User: Target, dihydrofolate reductase from Bacteria: MEQKVTPQPGKLILDIAMSLDGYMAGPNISATHPLGEDGPRLHRWMFEEKTEIDNAVVAEMVDTAGAVLVGGRTYFTAIDDAWGGRTPFVVPAFVLTHRSPQIPVKGFTFVHDGIESALAQAKTAAGEKAVWLMGGADIIQQYLSAGLVDEMQIHITHILLGGGTRLFDTLAVPPELTKTRVIASDGVTHLRFKVVK
Starting nanobody (VHH), 123 residues: QVQLQESGGGLVQAGGSLRLSCAASERTSNFAAMGWFRQAPGREREFLAQISWDGDDTYYAESVKDRTTISRDNAKNTVYLEMNNLNADDTGIYFCAAQLFFGPLSLRSFDYWGQGTQVTVSS

Co-folded model of the target and the binder:
């Protein structure tokens, strides 16, 4: 039996996929393999298989998010590939990076002055809805270490990558978590937590 | 749970027009876009048209763009497909689909699908 979670206004929610062995990208990342070797398998549940259960989880996240936060590496690897040269989001997105795009893409705002500035702008755009912290690993770890993540949903794909980019690697003081939901399908388990402050 | 339901299919004379509707079961702002596909007998399902949910952006397959119109009525959670000057090659099952995210105009980027409605063009 599925249970819907009502999003909390003004919350920063981490929502990301990882392998069972803790990687959000495979080894040997390159221009031709932006998620590393076998990395695209992390997202088959979302982009290829699209089961009814898994689609409902994605639809809930899309409906509850009023803004997106993403890192520069994720933006620059996805914009001309997975995203097809345009925003995939129906809401504003904020790119935390020191880089600037050569060609601006509508729907993205580049933020150069740190995680708190990016979060403040994203919360203003989101209004009463949540801010979705999408990735990559660098900004996720920065927001976690700063104690700024309120909730997380981790999509554990039922695969082992054996190497790559760890999602949780350099936490000086790991936060405590309270489980709020588990939804499982054949290829992925969706875990939701509140971060104890 | 989002469900899509097509209507307006059936038998049509060559040179005539089809007018299809697709109703979404939920009033939802979480779709990026909705579109139409079709599958002719013995062929792969093919893209026909897409319309953004919150804007006026429309895209059409080159093969049908000169005789096809996609439109929407957000108050009714409904998307429409009109196609004129039908011929036998237009016979097939017509599917409504919705995207949670904008993306390529391929089967993989659409997250919800209707069951399809049969259109048969007779000469």
């Amino acid at each position: 039996m599925e249970q819907k979670v009502t999003p909390q206004p003004g919350k920063l929610i981490l929502d990301i996929a990882m392998s069972l062995d803790g990687y959000m990208a495979g080894p040997n990342i390159s221009a031709t393999h932006p998620l590393g070797e076998d990395g695209p398998r992390l997202h088959r549940w979302m982009f290829e298989e699209k089961t009814e259960i898994d689609n409902a989880v994605v639809a809930e996240m899309v409906d509850t998010a009023g803004a997106v936060l993403v890192g520069g590496r994720t933006y620059f690897t996805a914009i001309d590939d997975a995203w097809g040269g345009r925003t995939p989001f129906v809401v504003p997105a904020f790119v935390l990076t020191h880089r600037s795009p050569q060609i601006p893409v509508k729907g993205f705002t580049f933020v150069h002055d740190g995680i708190e500035s990016a979060l403040a702008q994203a919360k203003t755009a989101a209004g009463e809805k949540a801010v979705w912290l999408m990735g990559g690993a660098d900004i996720i770890q920065q927001y976690l270490s700063a104690g700024l993540v309120d909730e997380m949903q981790i999509h554990i794909t039922h695969i082992l990558l054996g190497g790559g980019t760890r999602l949780f690697d350099t936490l000086a003081v790991p936060p405590e978590l309270t489980k709020t939901r588990v939804i499982a399908s054949d290829g992925v388990t969706h875990l939701r937590f509140k971060v104890v402050k | 749970q989002v469900q899509l339901q097509e209507s307006g299919g059936g038998l049509v004379q060559a040179g005539g027009s089809l007018r299809l509707s697709c109703a979404a079961s939920e009033r939802t702002s979480n779709f990026a876009a909705m579109g139409w596909f079709r599958q002719a007998p013995g062929r792969e399902r093919e893209f026909l048209a897409q319309i953004s949910w919150d804007g006026d952006d429309t895209y059409y397959a080159e093969s049908v763009k000169d005789r096809t119109t996609i439109s929407r009525d957000n108050a009714k959670n409904t998307v429409y497909l009109e196609m004129n000057n039908l011929n036998a090659d237009d016979t097939g099952i017509y599917f409504c689909a919705a995207q949670l995210f904008f993306g390529p105009l391929s089967l993989r980027s659409f997250d919800y699908w209707g069951q399809g409605t049969q259109v048969t063009v007779s000469s």
Where does the nanobody sit on the target, and what holds it there?

Model: It covers a patch of helix and loop, with target residues M46, V58, V62, P88, F89 and W132 forming a greasy pocket and K50, E48, R86 and D63 adding charge around it. Everything said here about structure and binding comes from computation; none of it has been observed in an experiment. Residues are counted straight along each chain, not by an antibody scheme. In the model, CDR3 does most of the work. The binder's F101 fills the pocket, L100 lies on V58 and A59, and F102 covers P88 and F89 while its backbone pairs with that of P88. R108 and D111 form salt bridges with E48 and K50, and Y112 hydrogen-bonds to the backbone of N55. Outside CDR3, Y59 in CDR2 reaches R86, N30 in CDR1 touches D63, and Q1 rests on E52.

User: Start with F102L+F110Y, both in CDR3. Does this variant strengthen or weaken the complex with the target?

Model: It is predicted to weaken it, so the starting design stays the parent. F102 lies against the target's P88 and F89, while F110 only grazes K50. Leucine is greasy but has no aromatic ring, which may suit P88 and F89 less well. The variant has no reliable modelled pose, though, and the pair doesn't show which substitution matters.

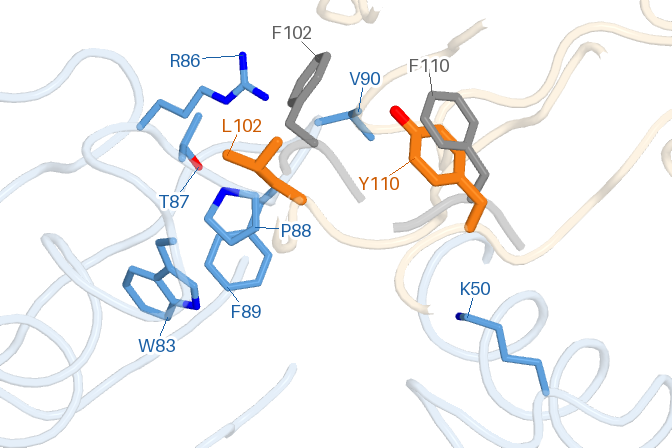
Close-up of F102L and F110Y, with the old side chains gray, the new ones orange and target residues, including K50, R86, P88 and F89, blue. In every panel, a dashed line is a polar contact in that particular model; the description keeps to bonds found in a majority of the models.

User: Next door is F101. Is binding to the target enhanced by the F101L variant?

Model: No, it is predicted to be greatly diminished, and the parent is unchanged. F101 touches six target residues: M46, V58, V62, P88, F89 and W132. Leucine is smaller and not aromatic, so it probably fills that pocket poorly. With no trustworthy pose for the variant, its new contacts can't be described.

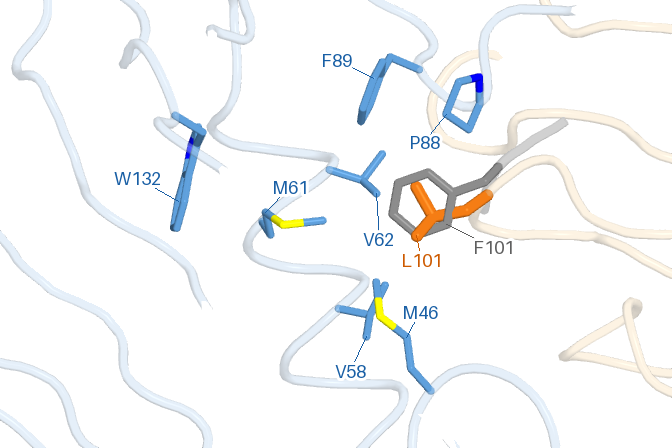
Close-up of F101L, with target residues M46, V58, V62, P88, F89 and W132 among those drawn.

User: Now CDR2. Is the D56E variant predicted to strengthen or weaken binding to the target?

Model: Predicted to strengthen it, so D56E is carried forward into a new parent. The contacts don't really say why. Neither D56 nor E56 holds a steady contact with the target in these models. Elsewhere, the binder's W53 now rests on V90, but N30 loses its contact with D63 and Y112 its hydrogen bond to N55. The substitution keeps the negative charge and lengthens the side chain.

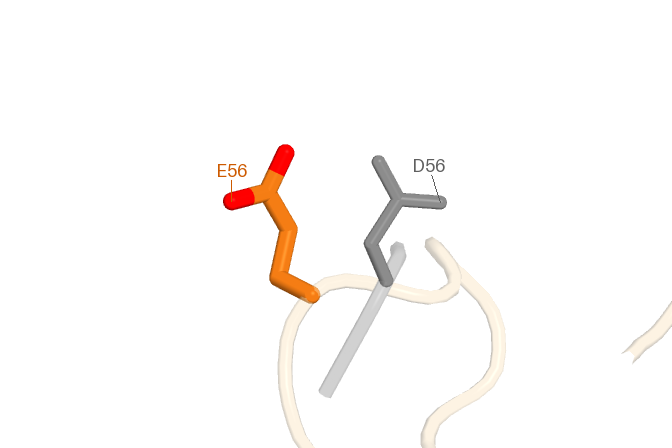
Close-up of D56E, where no target residue is close enough to be drawn.

User: Back in CDR3, take L107E+S109R on that parent. Is this variant a stronger or weaker binder than the parent?

Model: Weaker, by prediction, so the parent stays. L107 has no steady target contact, and neither does E107. S109 only grazes the target's K50, whereas R109 lies against F47. N30 regains its contacts with D63, but R108 no longer packs on E48, and the binder's R27 now sits near K129, another positive charge. That repulsion may contribute, though the two substitutions can't be told apart here.

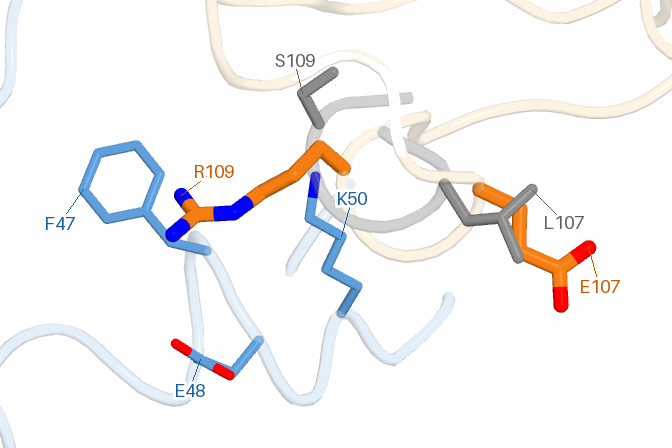
Close-up of L107E and S109R, with target residues F47, E48 and K50 drawn.

User: Then S109R without its partner. Real talk, is it bad news for binding?

Model: Yes, predicted binding suffers badly, and the parent is kept. S109 is a small polar residue at the edge of K50. Arginine is much larger and brings a positive charge near that lysine and near the binder's own R108, so crowding of like charges is a possible cause. The model gives no dependable pose to check this against.

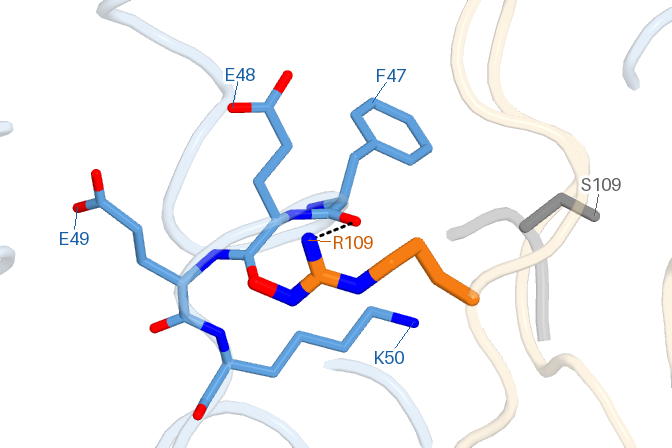
Close-up of S109R, with target residues F47, E48, E49 and K50 drawn.

User: What about Y59Q+F110E, one substitution in CDR2 and one in CDR3? Does the variant strengthen or weaken the complex?

Model: It weakens it greatly, according to the prediction, and the parent holds. Y59 hydrogen-bonds to the target's R86, and F110 brushes K50. Glutamine is polar but lacks tyrosine's aromatic ring, which might matter beside R86. On charge alone, a glutamate near K50 should be welcome, so that gives no explanation. The pose is unreliable, and the blame can't be divided between the two.

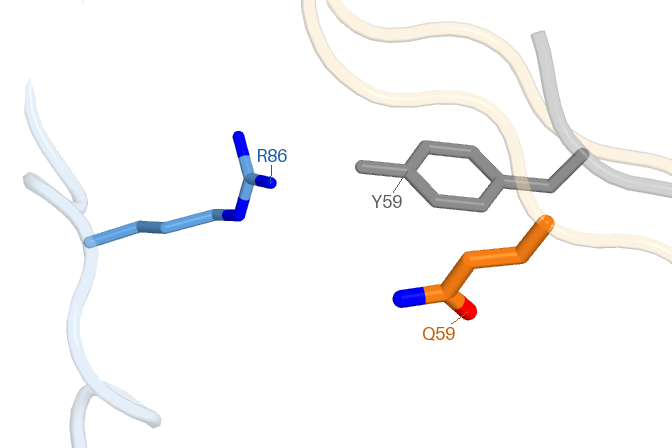
Close-up of Y59Q, with target residue R86 drawn.

User: F110 again, this time as L105P+F110Y. Is binding to the target enhanced by this variant?

Model: Yes, predicted binding is enhanced, and both substitutions join the parent. L105 makes no steady contact with the target, and P105 makes none either. At 110, a grazing touch on K50 becomes a hydrogen bond from the backbone of Y110. Y112 also regains its hydrogen bond to the backbone of N55, while F101 gives up P88. The extra polar contacts may outweigh that loss, but nothing shows which of the two substitutions brings them.

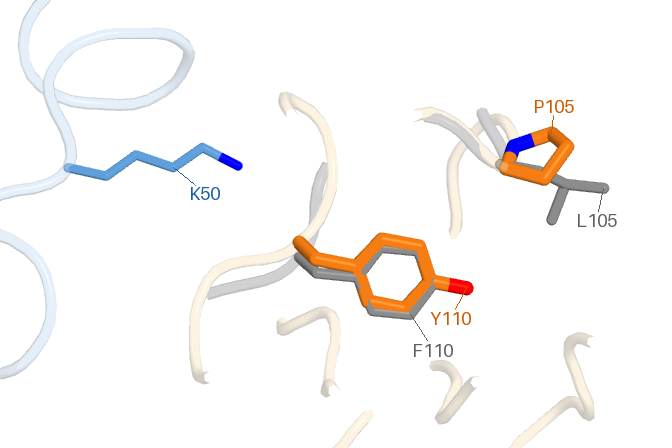
Close-up of L105P and F110Y, with target residue K50 drawn.

User: Next, D57V in CDR2 together with R108S in CDR3. Is the D57V+R108S variant predicted to strengthen or weaken binding to the target?

Model: Predicted to strengthen it, so this variant becomes the parent. That is instructive, because both substitutions remove a salt bridge. D57 pairs with the target's R86, while V57 lies against it instead. R108 pairs with E48, and S108 lets that go but keeps the backbone hydrogen bond to K50. Perhaps the charged pairs repay little more than the cost of stripping water from them. The gain belongs to the pair, since neither substitution is tried alone.

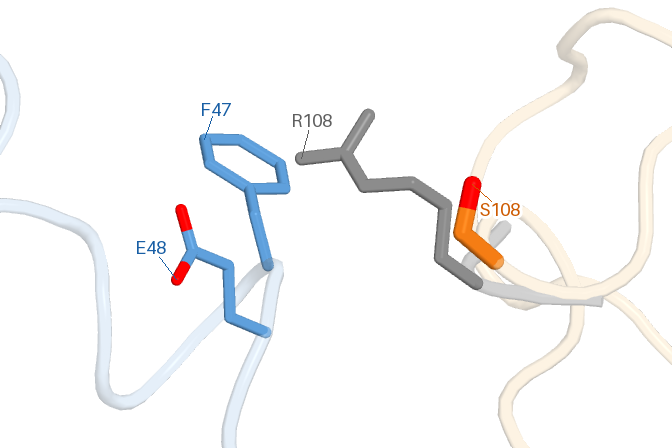
Close-up of R108S, with target residues F47 and E48 drawn.

User: With R108 gone, S109R comes up again. Is this variant a stronger or weaker binder than the new parent?

Model: Neither; it is predicted to be about on par, and the parent stays. R109 now hydrogen-bonds to the backbone of the target's A82, where S109 only skims K50. The same substitution looked very harmful on the earlier parent. Having one less positive charge next door, now that 108 is serine, may make arginine tolerable, although other residues have changed too.

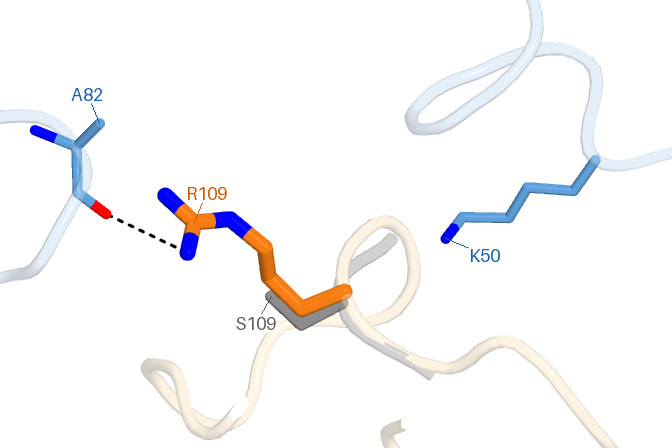
Close-up of S109R, with target residues K50 and A82 drawn.

User: And Y59E in CDR2: real talk, is it bad news for binding?

Model: No, it's neutral news: predicted binding barely moves, and the parent is kept. In this parent Y59 scarcely touches R86. E59 forms a salt bridge with it, as opposite charges should, yet there is no predicted benefit. The new attraction may simply be offset by the cost of burying charge.

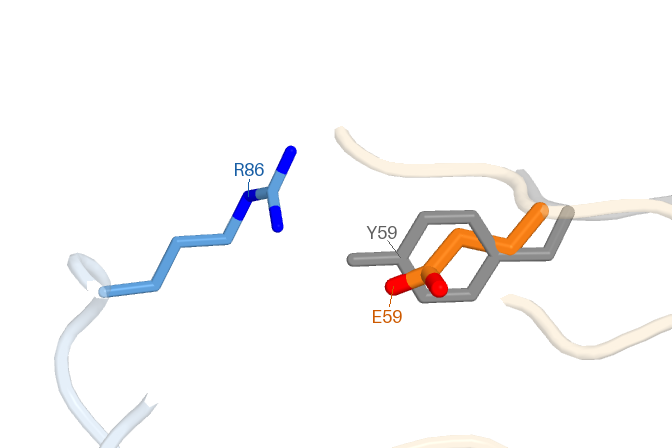
Close-up of Y59E, with target residue R86 drawn.

User: Try F102L+S109Q in CDR3. Does this variant strengthen or weaken the complex with the target?

Model: It is predicted to weaken it, so the parent remains. L102 keeps the backbone hydrogen bond with P88 and still packs on that proline, but it loses F102's contact with R86. Q109 skims K50 just as S109 does. The smaller, non-aromatic side chain at 102 is the likelier cause, though the pair leaves some doubt.

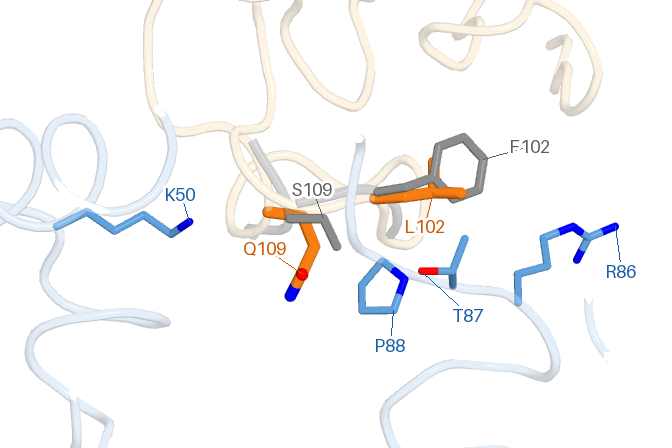
Close-up of F102L and S109Q, with target residues K50, R86, T87 and P88 drawn.

User: Now S109R+D111N, also in CDR3. Is binding to the target enhanced by this variant?

Model: No, it is essentially unaltered in the prediction, and the parent stays. D111 has a salt bridge with K50 and a backbone hydrogen bond to N55. N111 drops the salt bridge, keeps the backbone bond and adds another hydrogen bond to N55. R109 and S108 both settle against F47. New polar and packing contacts may make up for the lost charge pair.

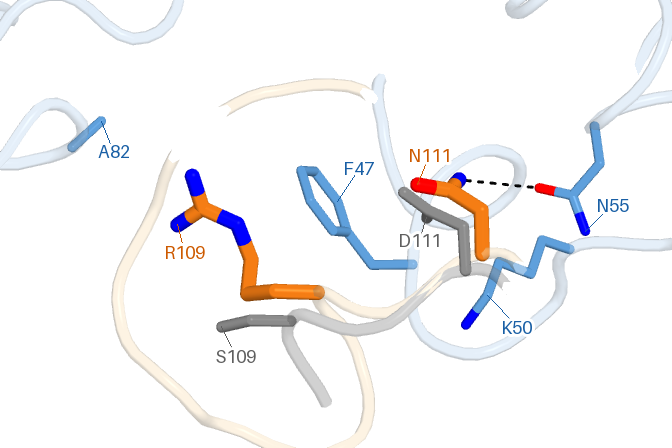
Close-up of S109R and D111N, with target residues F47, K50, N55 and A82 drawn.

User: And D111N by itself? Is it predicted to strengthen or weaken binding to the target?

Model: Neither; predicted binding stays about the same, and so does the parent. Again N111 exchanges the salt bridge with K50 for an extra hydrogen bond to N55, and F101 loses touch with M46. Asparagine is close to aspartate in size and still polar, which probably explains why the swap is tolerated.

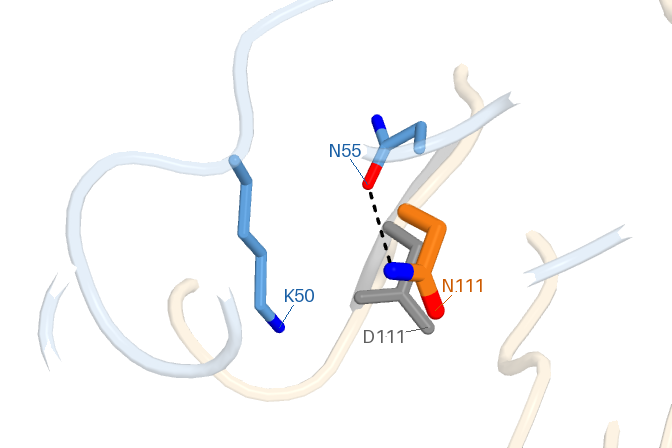
Close-up of D111N, with target residues K50 and N55 drawn.

User: Over to CDR1. Is the R27F variant a stronger or weaker binder than the parent?

Model: Neither, by prediction; the two are about level, and the parent is kept. R27 forms a salt bridge with the target's D63. F27 packs on A59, V62 and D63 instead, while T28 and S29 pick up hydrogen bonds to D63. Greasy contact seems able to stand in for the charge pair here.

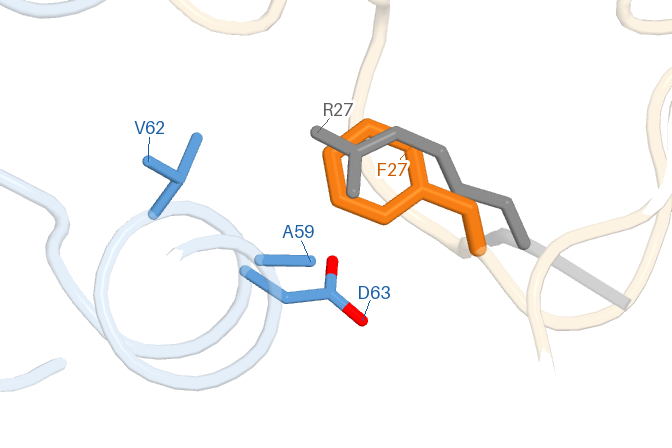
Close-up of R27F, with target residues A59, V62 and D63 drawn.

User: D54P in CDR2: real talk, is it bad news for binding?

Model: Yes, predicted binding drops sharply, and the parent stands. D54 only skims the target's K106, and P54 doesn't reach the target at all. S29 in CDR1 also loses its hydrogen bond to D63. Losing a negative charge near K106 may hurt a little, but these contact changes look too small to explain so large a fall.

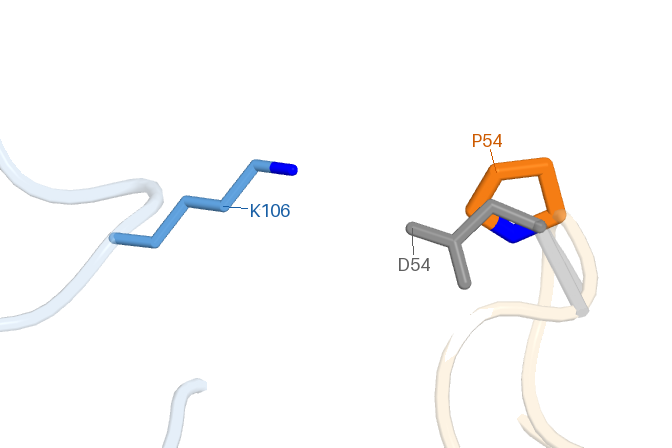
Close-up of D54P, with target residue K106 drawn.

User: Position 111 once more, with D111F. Does it strengthen or weaken the complex with the target?

Model: It is predicted to weaken it, leaving the parent in place. F111 packs on M46, F47, N55 and V58 and keeps the backbone hydrogen bond to N55, so it gains plenty of greasy contact. It loses the salt bridge with K50, but so does D111N, at no predicted cost. The likelier problem is a bulky side chain with no polar group to offer. F101 also comes away from M46.

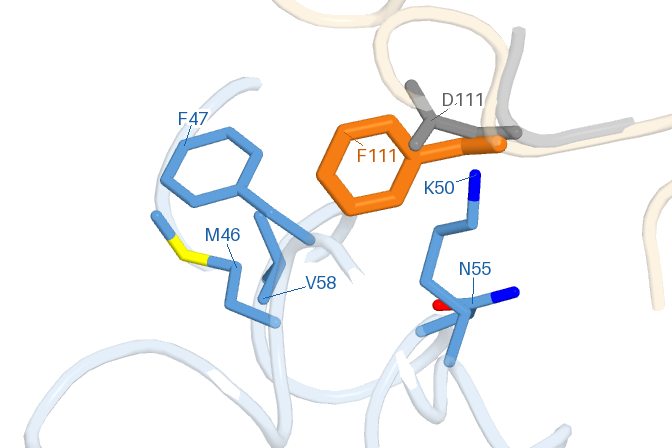
Close-up of D111F, with target residues M46, F47, K50, N55 and V58 drawn.

User: And S109A in CDR3? Is binding to the target enhanced by this variant?

Model: No, it is essentially unaltered by prediction, so the parent stays. A109 skims K50 just as S109 does. The serine's hydroxyl seems to contribute little.

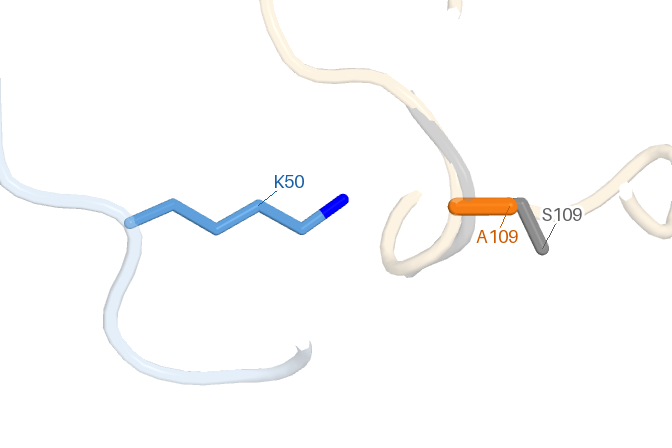
Close-up of S109A, with target residue K50 drawn.

User: Which design is the best overall, and how does it compare with the start?

Model: The best is the parent carrying D56E, D57V, L105P, R108S and F110Y, predicted to bind far better than the starting design. In its model, E56 forms a salt bridge with the target's K106, a contact absent when D56E first came in.
Final nanobody: QVQLQESGGGLVQAGGSLRLSCAASERTSNFAAMGWFRQAPGREREFLAQISWDGEVTYYAESVKDRTTISRDNAKNTVYLEMNNLNADDTGIYFCAAQLFFGPPSLSSYDYWGQGTQVTVSS

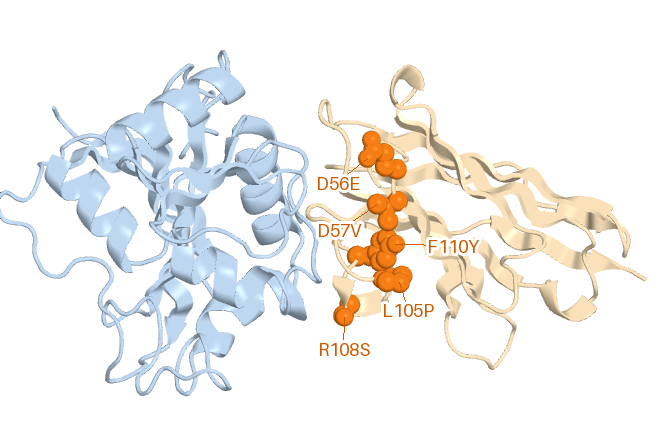
The whole final complex, with the target pale blue, the binder pale orange and the side chains that differ from the start shown as orange spheres.

User: So what does this target want from a binder?

Model: The predictions favor a large aromatic side chain at 101, set in the pocket of M46, V58, V62, F89 and W132; leucine there costs a great deal. They also favor phenylalanine at 102, against R86 and P88, since both variants with leucine score worse, though each carries a second substitution. L100, on V58 and A59, is part of the same greasy core but is never varied.

Around that core, position 111 wants something compact and polar beside K50 and N55: aspartate and asparagine do equally well, and phenylalanine does worse. Near R86, valine at 57 and tyrosine at 110 by K50 appear only in winning pairs, so their own shares are unknown. Glutamate at 56 is favored on its own evidence, and D54 is best not replaced with proline.

Several places are forgiving. Position 27 accepts arginine or phenylalanine near D63, and 59 accepts tyrosine or glutamate near R86. Position 109 takes serine, alanine or arginine in the final design, but arginine there looked very poor while R108 was present.

The broader lesson is to avoid shrinking the aromatic core, and not to count salt bridges as automatic gains: here they are predicted to be lost without harm, or added without benefit, more than once.